Designing a minibinder against the LexA repressor DNA-binding domain: which side chains suit this site?

The difficulty with this site is that it asks for two kinds of chemistry at once. Part of it is a β-strand whose backbone is free to pair with a strand from the binder. Beside that lies a helical stretch offering greasy side chains, with asparagines, lysines, an arginine and an aspartate scattered around them. A binder has to cover the greasy part without leaving the charged and polar groups badly matched.

The target is the LexA repressor DNA-binding domain-containing protein from Clostridium, and the sequence used may be only one domain of it. LexA is best known as the bacterial repressor of DNA-damage response genes. The binder is a 93-residue minibinder. All structures here are predicted, and each effect comes from comparing how a structure prediction model scores the interfaces, not from an experiment. Whether any of these designs really binds is unknown.

Target sequence: MEKPKLVETAHAILNYIDSYTLEYGYSPTIREIGKAIGLKSTAAVYKHIQRLIRDGYLYKNHTCPRTLVVNKNPNDLLRDFLYRNDFRYKVENSKIIIDLK
Starting binder sequence: SNANLRPIIEIDQDLFQRAALSSSPAEVDRLLDLAVTVRVENIDGSDDDSDETKRIKRRIRRREKRQMKRQARDTIRGFQRAGGPELQALANQ

Here is the predicted structure of the unmutated complex.
């Protein structure tokens, strides 16, 4: 599925949320995101977050901190796991095919 | 002994996605069992397996299927705990 082209800042935010959540089991706060990507203004970070939510790249489950979720369908999540663990795979005819050699 | 064997896992994306959207643990297990299949090929292209080779291939198929089904369930669990089904429903409106 094609998505609108993201600016570099938006890519950095999404990648950081993914990596952070994978490592710690919960999402980063807006303040932590700002430190990681080099934006000193939390208002600027919040504005990027709001845009990403509006455009369907992020979801905020609750109003509490650490509730940001990158919007990925379940097949994307499984393929991300395969990629991170160095599986050789391809997608063909609606199937994920994993070659274990 | 296993150097000539090439395990290949196939995952049906439609069945996996249906499992991820199911609220029934029994249905999830059934759909994952159907979605994940494993075959084992000989790298040299031969197709006349000895009884020992057949036994080894069956053991590999069972092990790899069990391991991949576990990972698929973990992925579904994470997707569902994050509110994934609700997010997918909203995206389809």
């Amino acid at each position: 599925m094609e998505k609108p082209k993201l600016v570099e800042t938006a890519h950095a935010i999404l990648n950081y949320i993914d990596s952070y959540t994978l490592e710690y089991g919960y999402s980063p706060t807006i303040r932590e995101i700002g430190k990681a990507i080099g934006l000193k203004s939390t208002a600027a970070v919040y504005k990027h977050i709001q845009r990403l939510i509006r455009d369907g790249y992020l979801y905020k489950n609750h109003t509490c901190p650490r509730t940001l979720v990158v919007n990925k369908n379940p097949n994307d999540l499984l393929r991300d796991f395969l990629y991170r663990n160095d599986f050789r795979y391809k997608v063909e005819n609606s199937k994920i095919i994993i070659d274990l050699k | 002994s296993n150097a000539n064997l090439r395990p290949i896992i196939e995952i049906d994306q439609d069945l996996f996605q249906r499992a991820a959207l199911s609220s029934s643990p029994a249905e999830v297990d059934r759909l994952l069992d159907l979605a994940v299949t494993v075959r084992v090929e000989n790298i040299d292209g031969s197709d006349d397996d000895s009884d020992e080779t057949k036994r080894i291939k069956r053991r590999i198929r069972r092990r790899e299927k069990r391991q991949m089904k576990r990972q698929a369930r973990d992925t579904i669990r994470g997707f569902q705990r994050a509110g994934g089904p609700e997010l997918q429903a909203l995206a389809n409106q």

In the starting model, the binder's first strand (R6 to I11) runs along target residues I96 to L100, with backbone hydrogen bonds from P7, I9 and I11. R6 forms a salt bridge with target D99, and E10 forms one with target K95. Helix 1 of the binder brings Q13, F16, Q17 and A20 to target P74, N75 and their surroundings. Helix 3 lays M68, Q71, T75 and F79 over target I98, F81, L77, L78 and P74. Below, "the parent" is the best design so far, and every variant is built from it and compared with it.

1. I9W/E10V/T75W. Our model estimates that this triple substitution does not change binding appreciably, so the parent stays as it is. I9 sits mid-strand, lying against target I98 and L100; W9 keeps the backbone hydrogen bond with I98 but touches only the L100 side chain. V10 gives up the salt bridge with K95 and rests on K95 and I97 instead. On helix 3, T75 covers L77 and L78, while W75 covers L78 and F81. The pose shifts, P7 loses L100, and I11 loses L78. Binder D12 picks up a salt bridge with K95, which may offset the charge pairing lost at position 10.

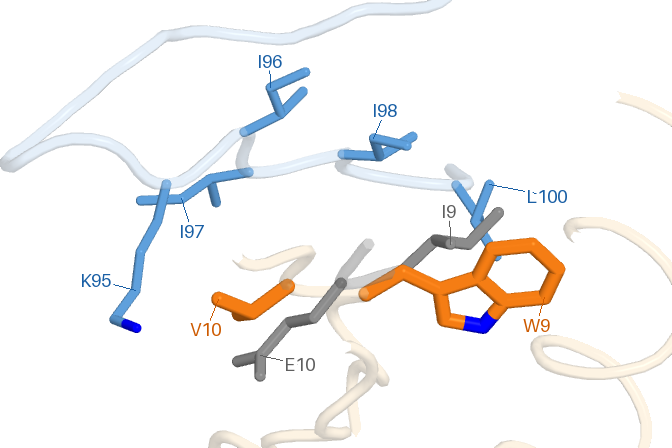
Close-up of I9W and E10V near target residues K95, I96, I97, I98 and L100, with the old side chains in gray, the new ones in orange and the target's residues in blue. Here and below, any dashes link polar atoms that lie close in one sampled model; a bond that most other predictions lack is treated as absent in the text.

2. R6F/E64D/M68I. A change is made to the binder at three places, and the predicted outcome for binding is a large decline. In the parent, R6 pairs its positive charge with target D99 and lies along K101, E64 on helix 3 rests on L100, and M68 covers I98. The model gives no reliable placement for the variant, so its new contacts can't be read. One likely contributor is R6F, since phenylalanine has no charge to offer D99, but the three substitutions are not separated.

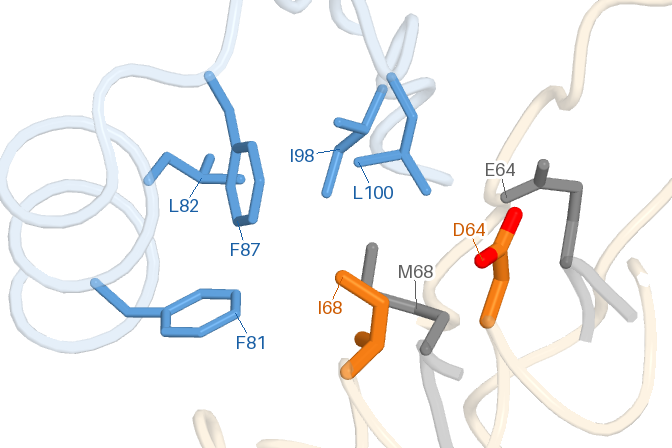
Close-up of M68I and E64D near target residues F81, L82, F87, I98 and L100.

3. F79L. The binder bearing this single substitution is predicted to engage the target far less tightly than the parent does. F79 is on helix 3, where its ring lies over target P74 and L77. Leucine is still greasy, but it is smaller and has no aromatic ring, so it probably fills this spot less well. The predicted pose is too uncertain to show what L79 touches. Because nothing else changes, the loss belongs to this position.

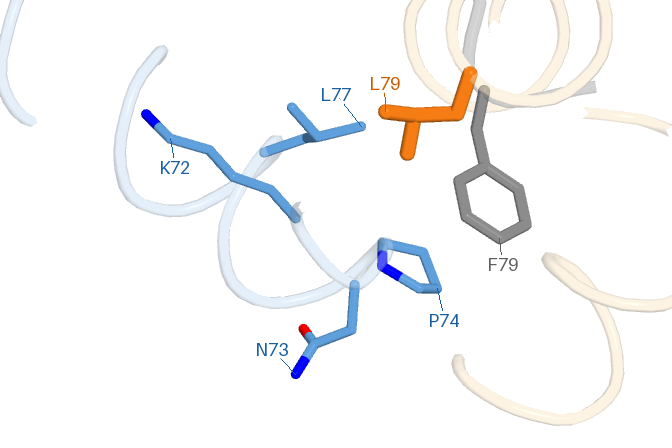
Close-up of F79L, with the variant laid onto the earlier design's pose, near target residues K72, N73, P74 and L77.

4. I9M/E10V/Q13W. This substitution set is predicted to reduce affinity for the target sharply. I9 and E10 have the strand roles described above. Q13, at the start of helix 1, is a busy residue: its backbone hydrogen-bonds to target N75 and S94, its side chain hydrogen-bonds to R79, and it lies against N75, S94 and I96. The variant has no trustworthy pose. E10V also appears in the first variant without a predicted loss, so it is a weaker suspect here. A bulky tryptophan in a spot lined with polar groups is a plausible problem, though I9M can't be ruled out.

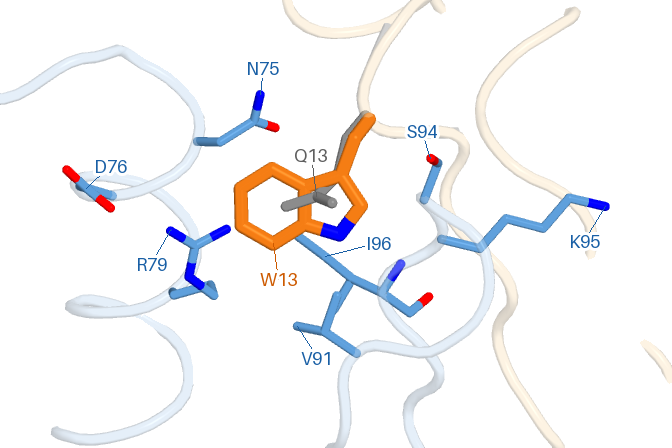
Close-up of Q13W, with the variant laid onto the earlier design's pose, near target residues N75, D76, R79, V91, S94, K95 and I96.

5. I11Q/Q71L/L87I. Our model estimates that this trio greatly diminishes binding. I11 ends the pairing strand, with a backbone hydrogen bond to target I96 and its side chain against L78. Q71 on helix 3 lies on F81, and L87 on helix 4 rests on Y59. The new pose can't be trusted in detail. I11Q puts a polar side chain where a greasy one met leucine, which may be costly, but the effects of Q71L and L87I are mixed in.

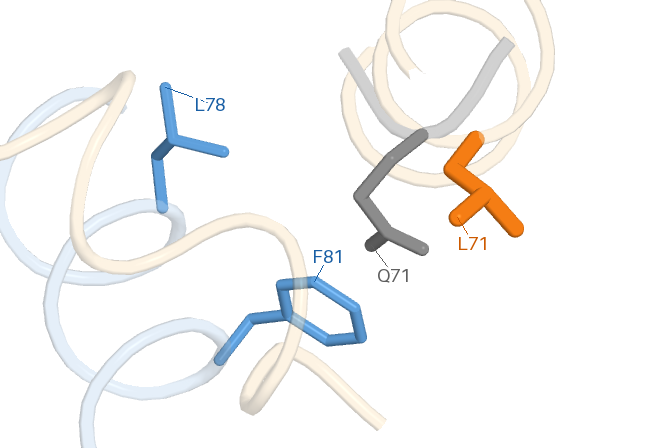
Close-up of Q71L, with the variant laid onto the earlier design's pose, near target residues L78 and F81.

6. Q71Y. A change is made to the binder at one position on helix 3, and the predicted outcome for binding is an improvement. Q71 touches only target F81; Y71 reaches both F81 and F87. Elsewhere, I11 gains contact with I98, the Q13 side chain hydrogen-bonds to the backbone of S94, and A82 meets Y59. The simplest inference is that a large aromatic side chain suits a patch holding two phenylalanines. Y71 is carried forward into the new parent.

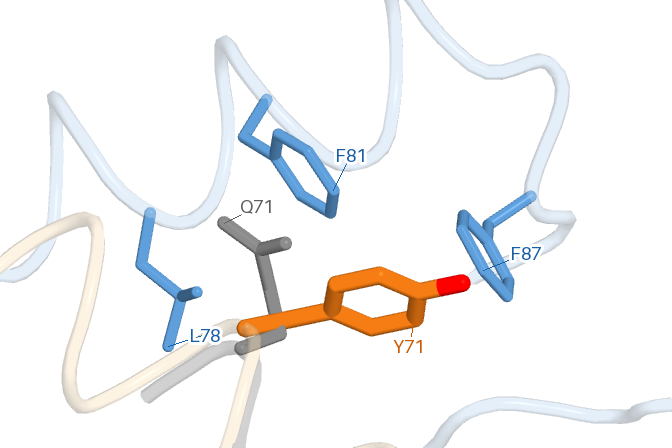
Close-up of Q71Y near target residues L78, F81 and F87.

7. P7Y/F16R/R81H. The binder bearing these three substitutions is predicted to engage the target far less tightly than the parent does. P7 on the strand makes a backbone hydrogen bond with target L100 and lies against it. F16 on helix 1 covers P74, N75 and L78. R81, far along helix 3, only grazes N61 and H62. No dependable pose comes back. F16R looks the most disruptive, because it puts a positive charge where a greasy ring sat, but that is an inference from a mixed variant.

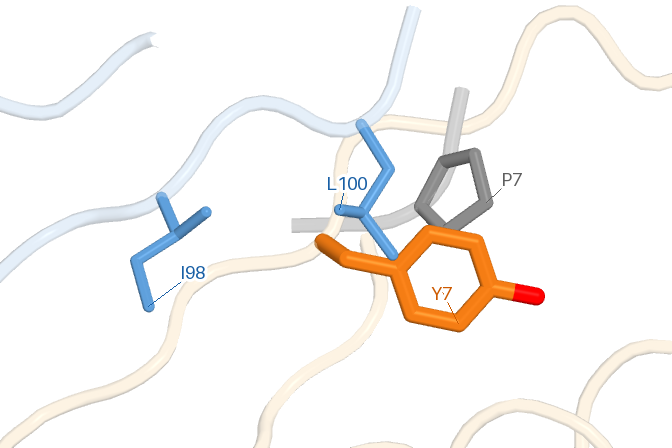
Close-up of P7Y, with the variant laid onto the earlier design's pose, near target residues I98 and L100.

8. Q13N/Y71F/Q88G. This combination is predicted to reduce affinity for the target by a large margin. Q13 holds the contacts already described, now including the one to the S94 backbone. Y71 lies on F81 and F87. Q88 on helix 4 hydrogen-bonds to target N71 and to the backbone of K72, and rests on N73. The variant's contacts are unresolved. Asparagine is shorter than glutamine and glycine has no side chain at all, so lost reach at 13 and 88 may both matter. Y71F removes only a hydroxyl, and its share is unknown.

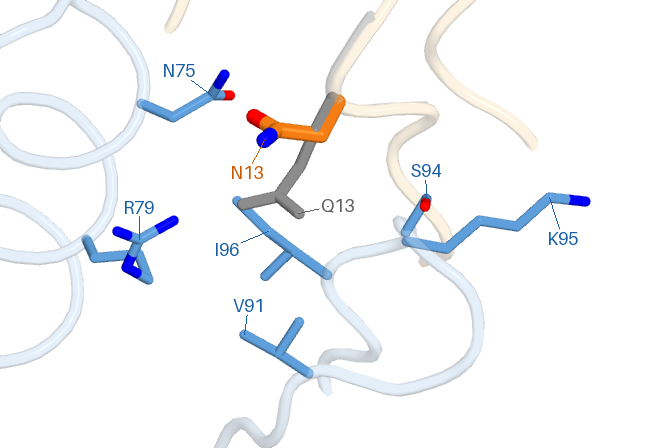
Close-up of Q13N, with the variant laid onto the earlier design's pose, near target residues N75, R79, V91, S94, K95 and I96.

9. Q13M. Our model estimates that this substitution, tested alone, leaves binding about where it was, and the parent is kept. M13 retains the backbone hydrogen bonds to target N75 and S94. Its side chain gives up the hydrogen bonds to R79 and to the S94 backbone, but spreads over V91 and K95 as well as N75, S94 and I96. The likely reading is an even trade of polar contacts for greasy ones.

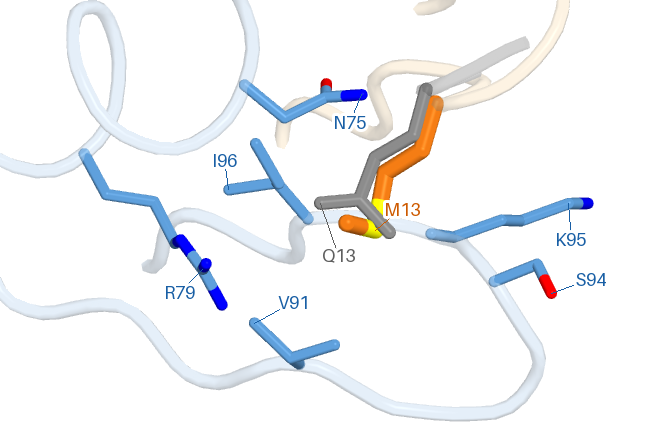
Close-up of Q13M near target residues N75, R79, V91, S94, K95 and I96.

10. Y71N/T75W/R81S. A change is made to three positions on helix 3, and the predicted outcome for binding is a steep decline. Y71 covers F81 and F87, T75 covers L77 and L78, and R81 skims N61 and H62. The model can't place the variant with confidence. Y71N removes an aromatic ring from a phenylalanine patch, which may hurt. T75W was tolerated in the first variant, in different company, so it isn't clearly to blame.

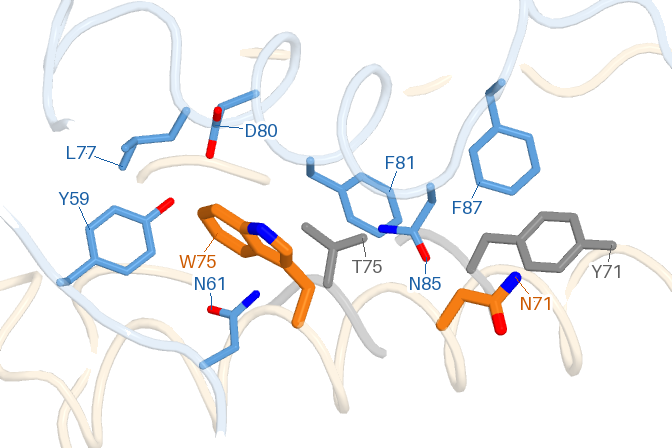
Close-up of T75W and Y71N near target residues Y59, N61, L77, D80, F81, N85 and F87.

11. Q17E. The binder bearing this substitution is predicted to engage the target about as tightly as the parent does, and it is not adopted. Q17 on helix 1 touches target P74 and hydrogen-bonds to N75. E17 keeps P74 but loses the hydrogen bond. A82 also loses Y59, and Q88 loses N73. That these losses cost nothing in the prediction suggests the N75 hydrogen bond contributes little.

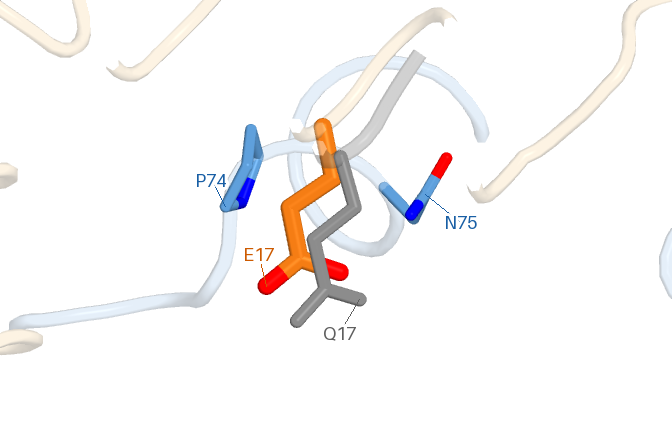
Close-up of Q17E near target residues P74 and N75.

12. F16W. This single substitution is predicted to reduce affinity for the target strongly. F16 lies against P74, N75 and L78. W16 gains a side-chain hydrogen bond to the P74 backbone and keeps P74 and L78, but leaves N75. Around it, the backbone of Q13 and the side chain of Q17 lose their hydrogen bonds to N75, and M68 loses I98. Tryptophan is probably too large here and disturbs its neighbors.

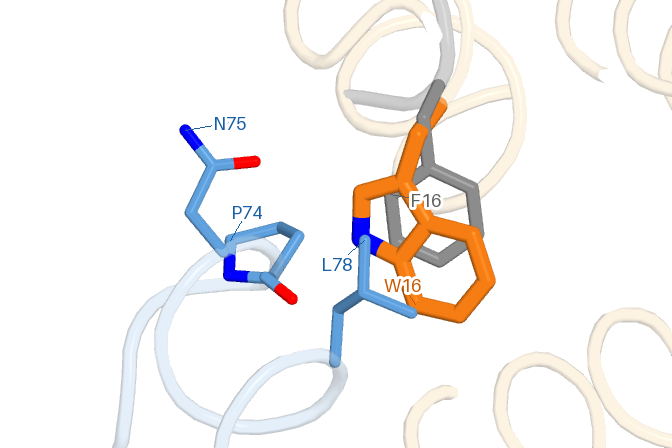
Close-up of F16W near target residues P74, N75 and L78.

13. Q13M/Q17E/T75I. Our model estimates that these three together improve binding. M13 makes the same trade as when tested alone, swapping side-chain hydrogen bonds for wider greasy contact. E17 now only skims P74 and N75. I75 covers L77 and L78 as T75 did, and adds F81. I11 loses its touch on I98. Q13M and Q17E were each about neutral alone in this same parent, so the gain probably depends on T75I, where a greasier side chain meets greasy neighbors. T75I is never tested alone, so a joint effect remains possible. All three are carried forward.

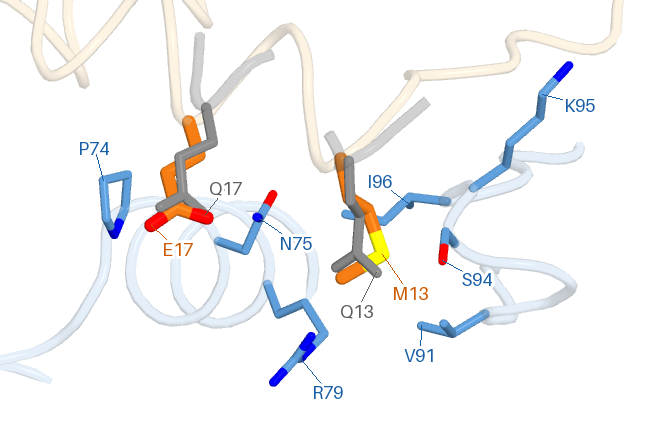
Close-up of Q13M and Q17E near target residues P74, N75, R79, V91, S94, K95 and I96.

14. R6K/F16Y/R81M. A change is made to the binder at three positions, and the predicted outcome for binding is a decline. K6 keeps the salt bridge with D99 but no longer lies along K101. Y16 stays on P74, N75 and L78 and adds a side-chain hydrogen bond to the P74 backbone. Neither R81 nor M81 has a steady partner. M13 loses its backbone hydrogen bond to N75, and I43, in a loop, loses K101. The added hydroxyl at 16 may disturb helix 1, but the variant doesn't isolate it.

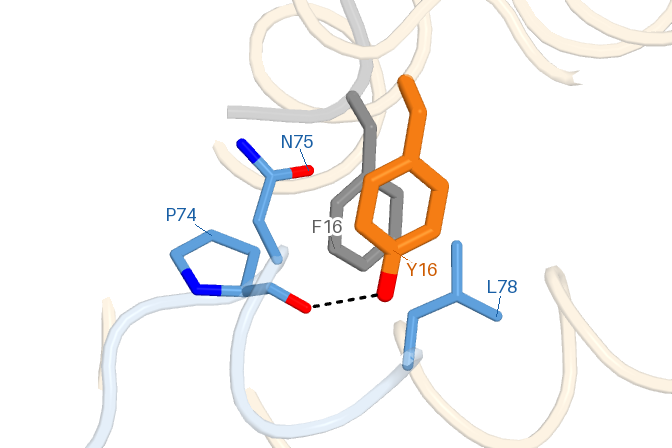
Close-up of F16Y near target residues P74, N75 and L78.

15. D12E/Y71H/A91V. The binder bearing these substitutions is predicted to engage the target less tightly than the parent does. E12 lies against K95, where D12 only brushed S94 and K95. H71 stays on F81, as Y71 does in this parent. V91, near the end of helix 4, gains K3 and G56, and I11 regains I98. On paper that is more contact, not less, so the contacts don't explain the decline.

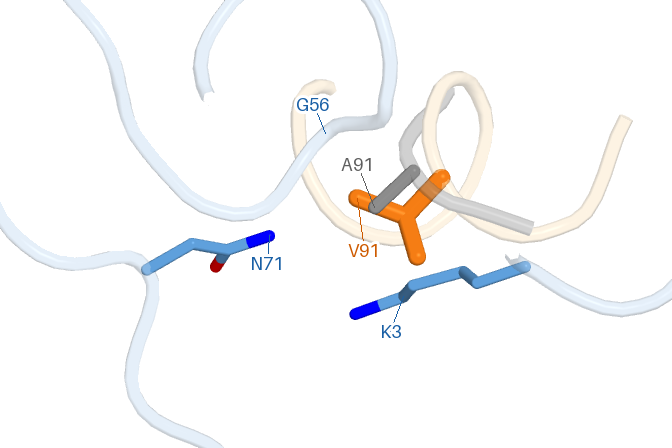
Close-up of A91V, with the old binder laid onto the new pose, near target residues K3, G56 and N71.

16. I9Y. This lone substitution is predicted to reduce affinity for the target severely. Y9 keeps everything I9 had: the backbone hydrogen bond with I98 and contact with I98 and L100. I11 even gains I98. The losses are next door, where P7 gives up both its hydrogen bond and its contact with L100, and I43 leaves K101. The larger, more polar side chain may push the strand out of place.

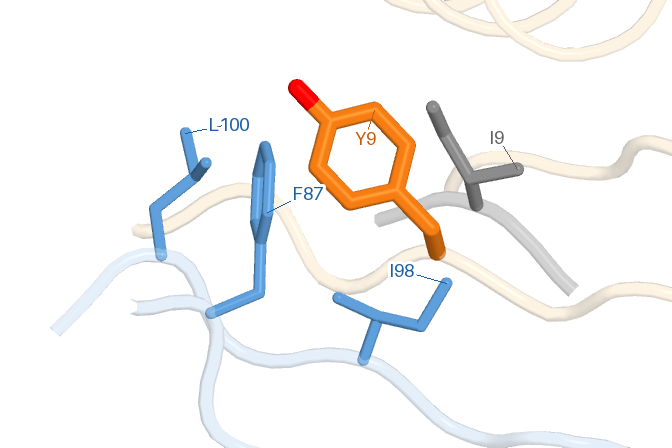
Close-up of I9Y near target residues F87, I98 and L100.

17. I9F/F16L/A91E. Our model estimates that this trio greatly diminishes binding. F9 matches the contacts of I9. L16 keeps N75 and L78 but loses P74, and E91 just reaches M1 and N71. E10 loses its salt bridge with K95, I43 loses K101, and E64 loses L100. Leucine's lack of a ring at 16 is a plausible factor, but I9F may matter as much.

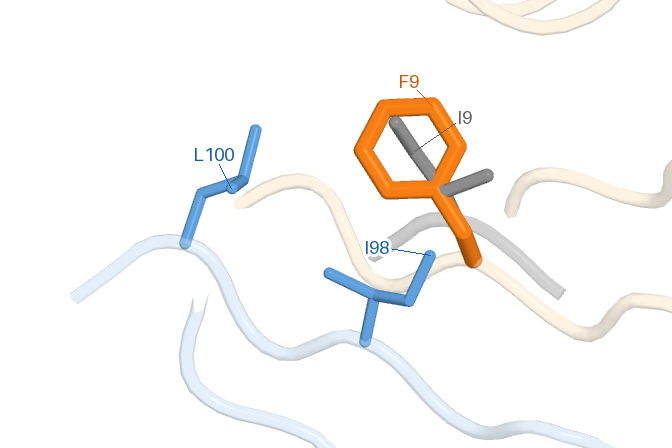
Close-up of I9F near target residues I98 and L100.

18. R81N. A change is made to the binder near the end of helix 3, and the predicted outcome for binding is essentially no change. Neither R81 nor N81 holds a steady contact with the target, which fits a position at the margin of the interface. The parent is kept.

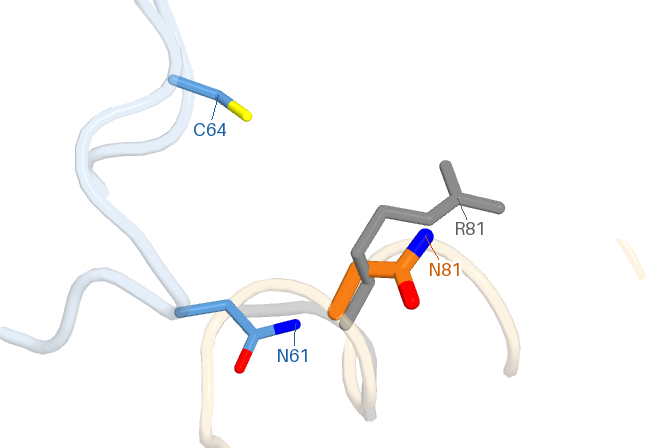
Close-up of R81N near target residues N61 and C64.

19. Y71N. The binder bearing this substitution is predicted to engage the target about as tightly as the parent does, so Y71 stays. Both residues lie against F81. I11 gains I98 while M68 loses it. In this parent Y71 no longer touches F87, and I75 also covers F81, which may be why the ring matters less here.

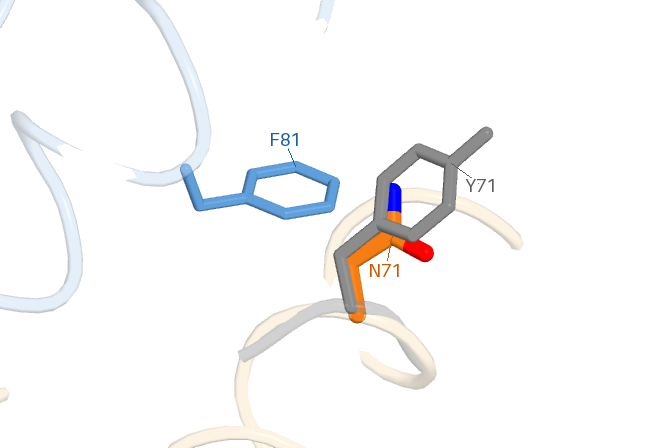
Close-up of Y71N, with the old binder laid onto the new pose, near target residue F81.

The overall best is therefore the design from variant 13. It carries Q13M, Q17E, Q71Y and T75I relative to the start, and its predicted binding is far better than the starting design's.

Final binder sequence: SNANLRPIIEIDMDLFERAALSSSPAEVDRLLDLAVTVRVENIDGSDDDSDETKRIKRRIRRREKRQMKRYARDIIRGFQRAGGPELQALANQ

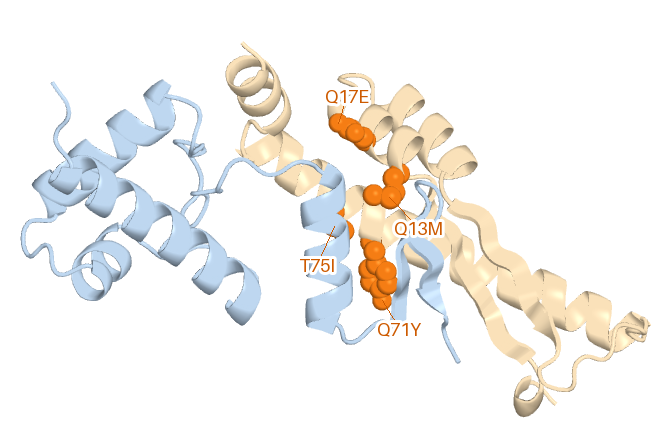
The whole final complex, with the target in pale blue, the binder in pale orange and the side chains that differ from the start as orange spheres.

So what does this target want? The predictions favor a binder strand paired with target residues I96 to L100, with isoleucine at position 9. Tyrosine there is predicted to be harmful on its own, phenylalanine and methionine appear only in losing combinations, and tryptophan got by in one mixed variant. A positive charge at position 6 suits D99, and arginine is the safer choice on this evidence.

Two phenylalanines look like anchors. F79 over P74 and L77 should not shrink to leucine. F16 over P74, N75 and L78 should not grow to tryptophan, and arginine, tyrosine and leucine there all sit in variants predicted to be worse.

Position 13 accepts a long, flexible side chain, either glutamine or methionine; asparagine and tryptophan come only with losses, in mixed company. Position 75 seems to favor greasy isoleucine against L77, L78 and F81, though that rests on a combined variant. At position 71, tyrosine helps when threonine is at 75, but once the other changes are in place asparagine does about as well. Positions 17 and 81 tolerate the single changes tried, so they are better places to adjust other properties than to look for affinity.

The general caution is that counting contacts isn't enough. Several variants keep or add contacts at the changed residue and are still predicted to bind worse, often while neighboring contacts slip away.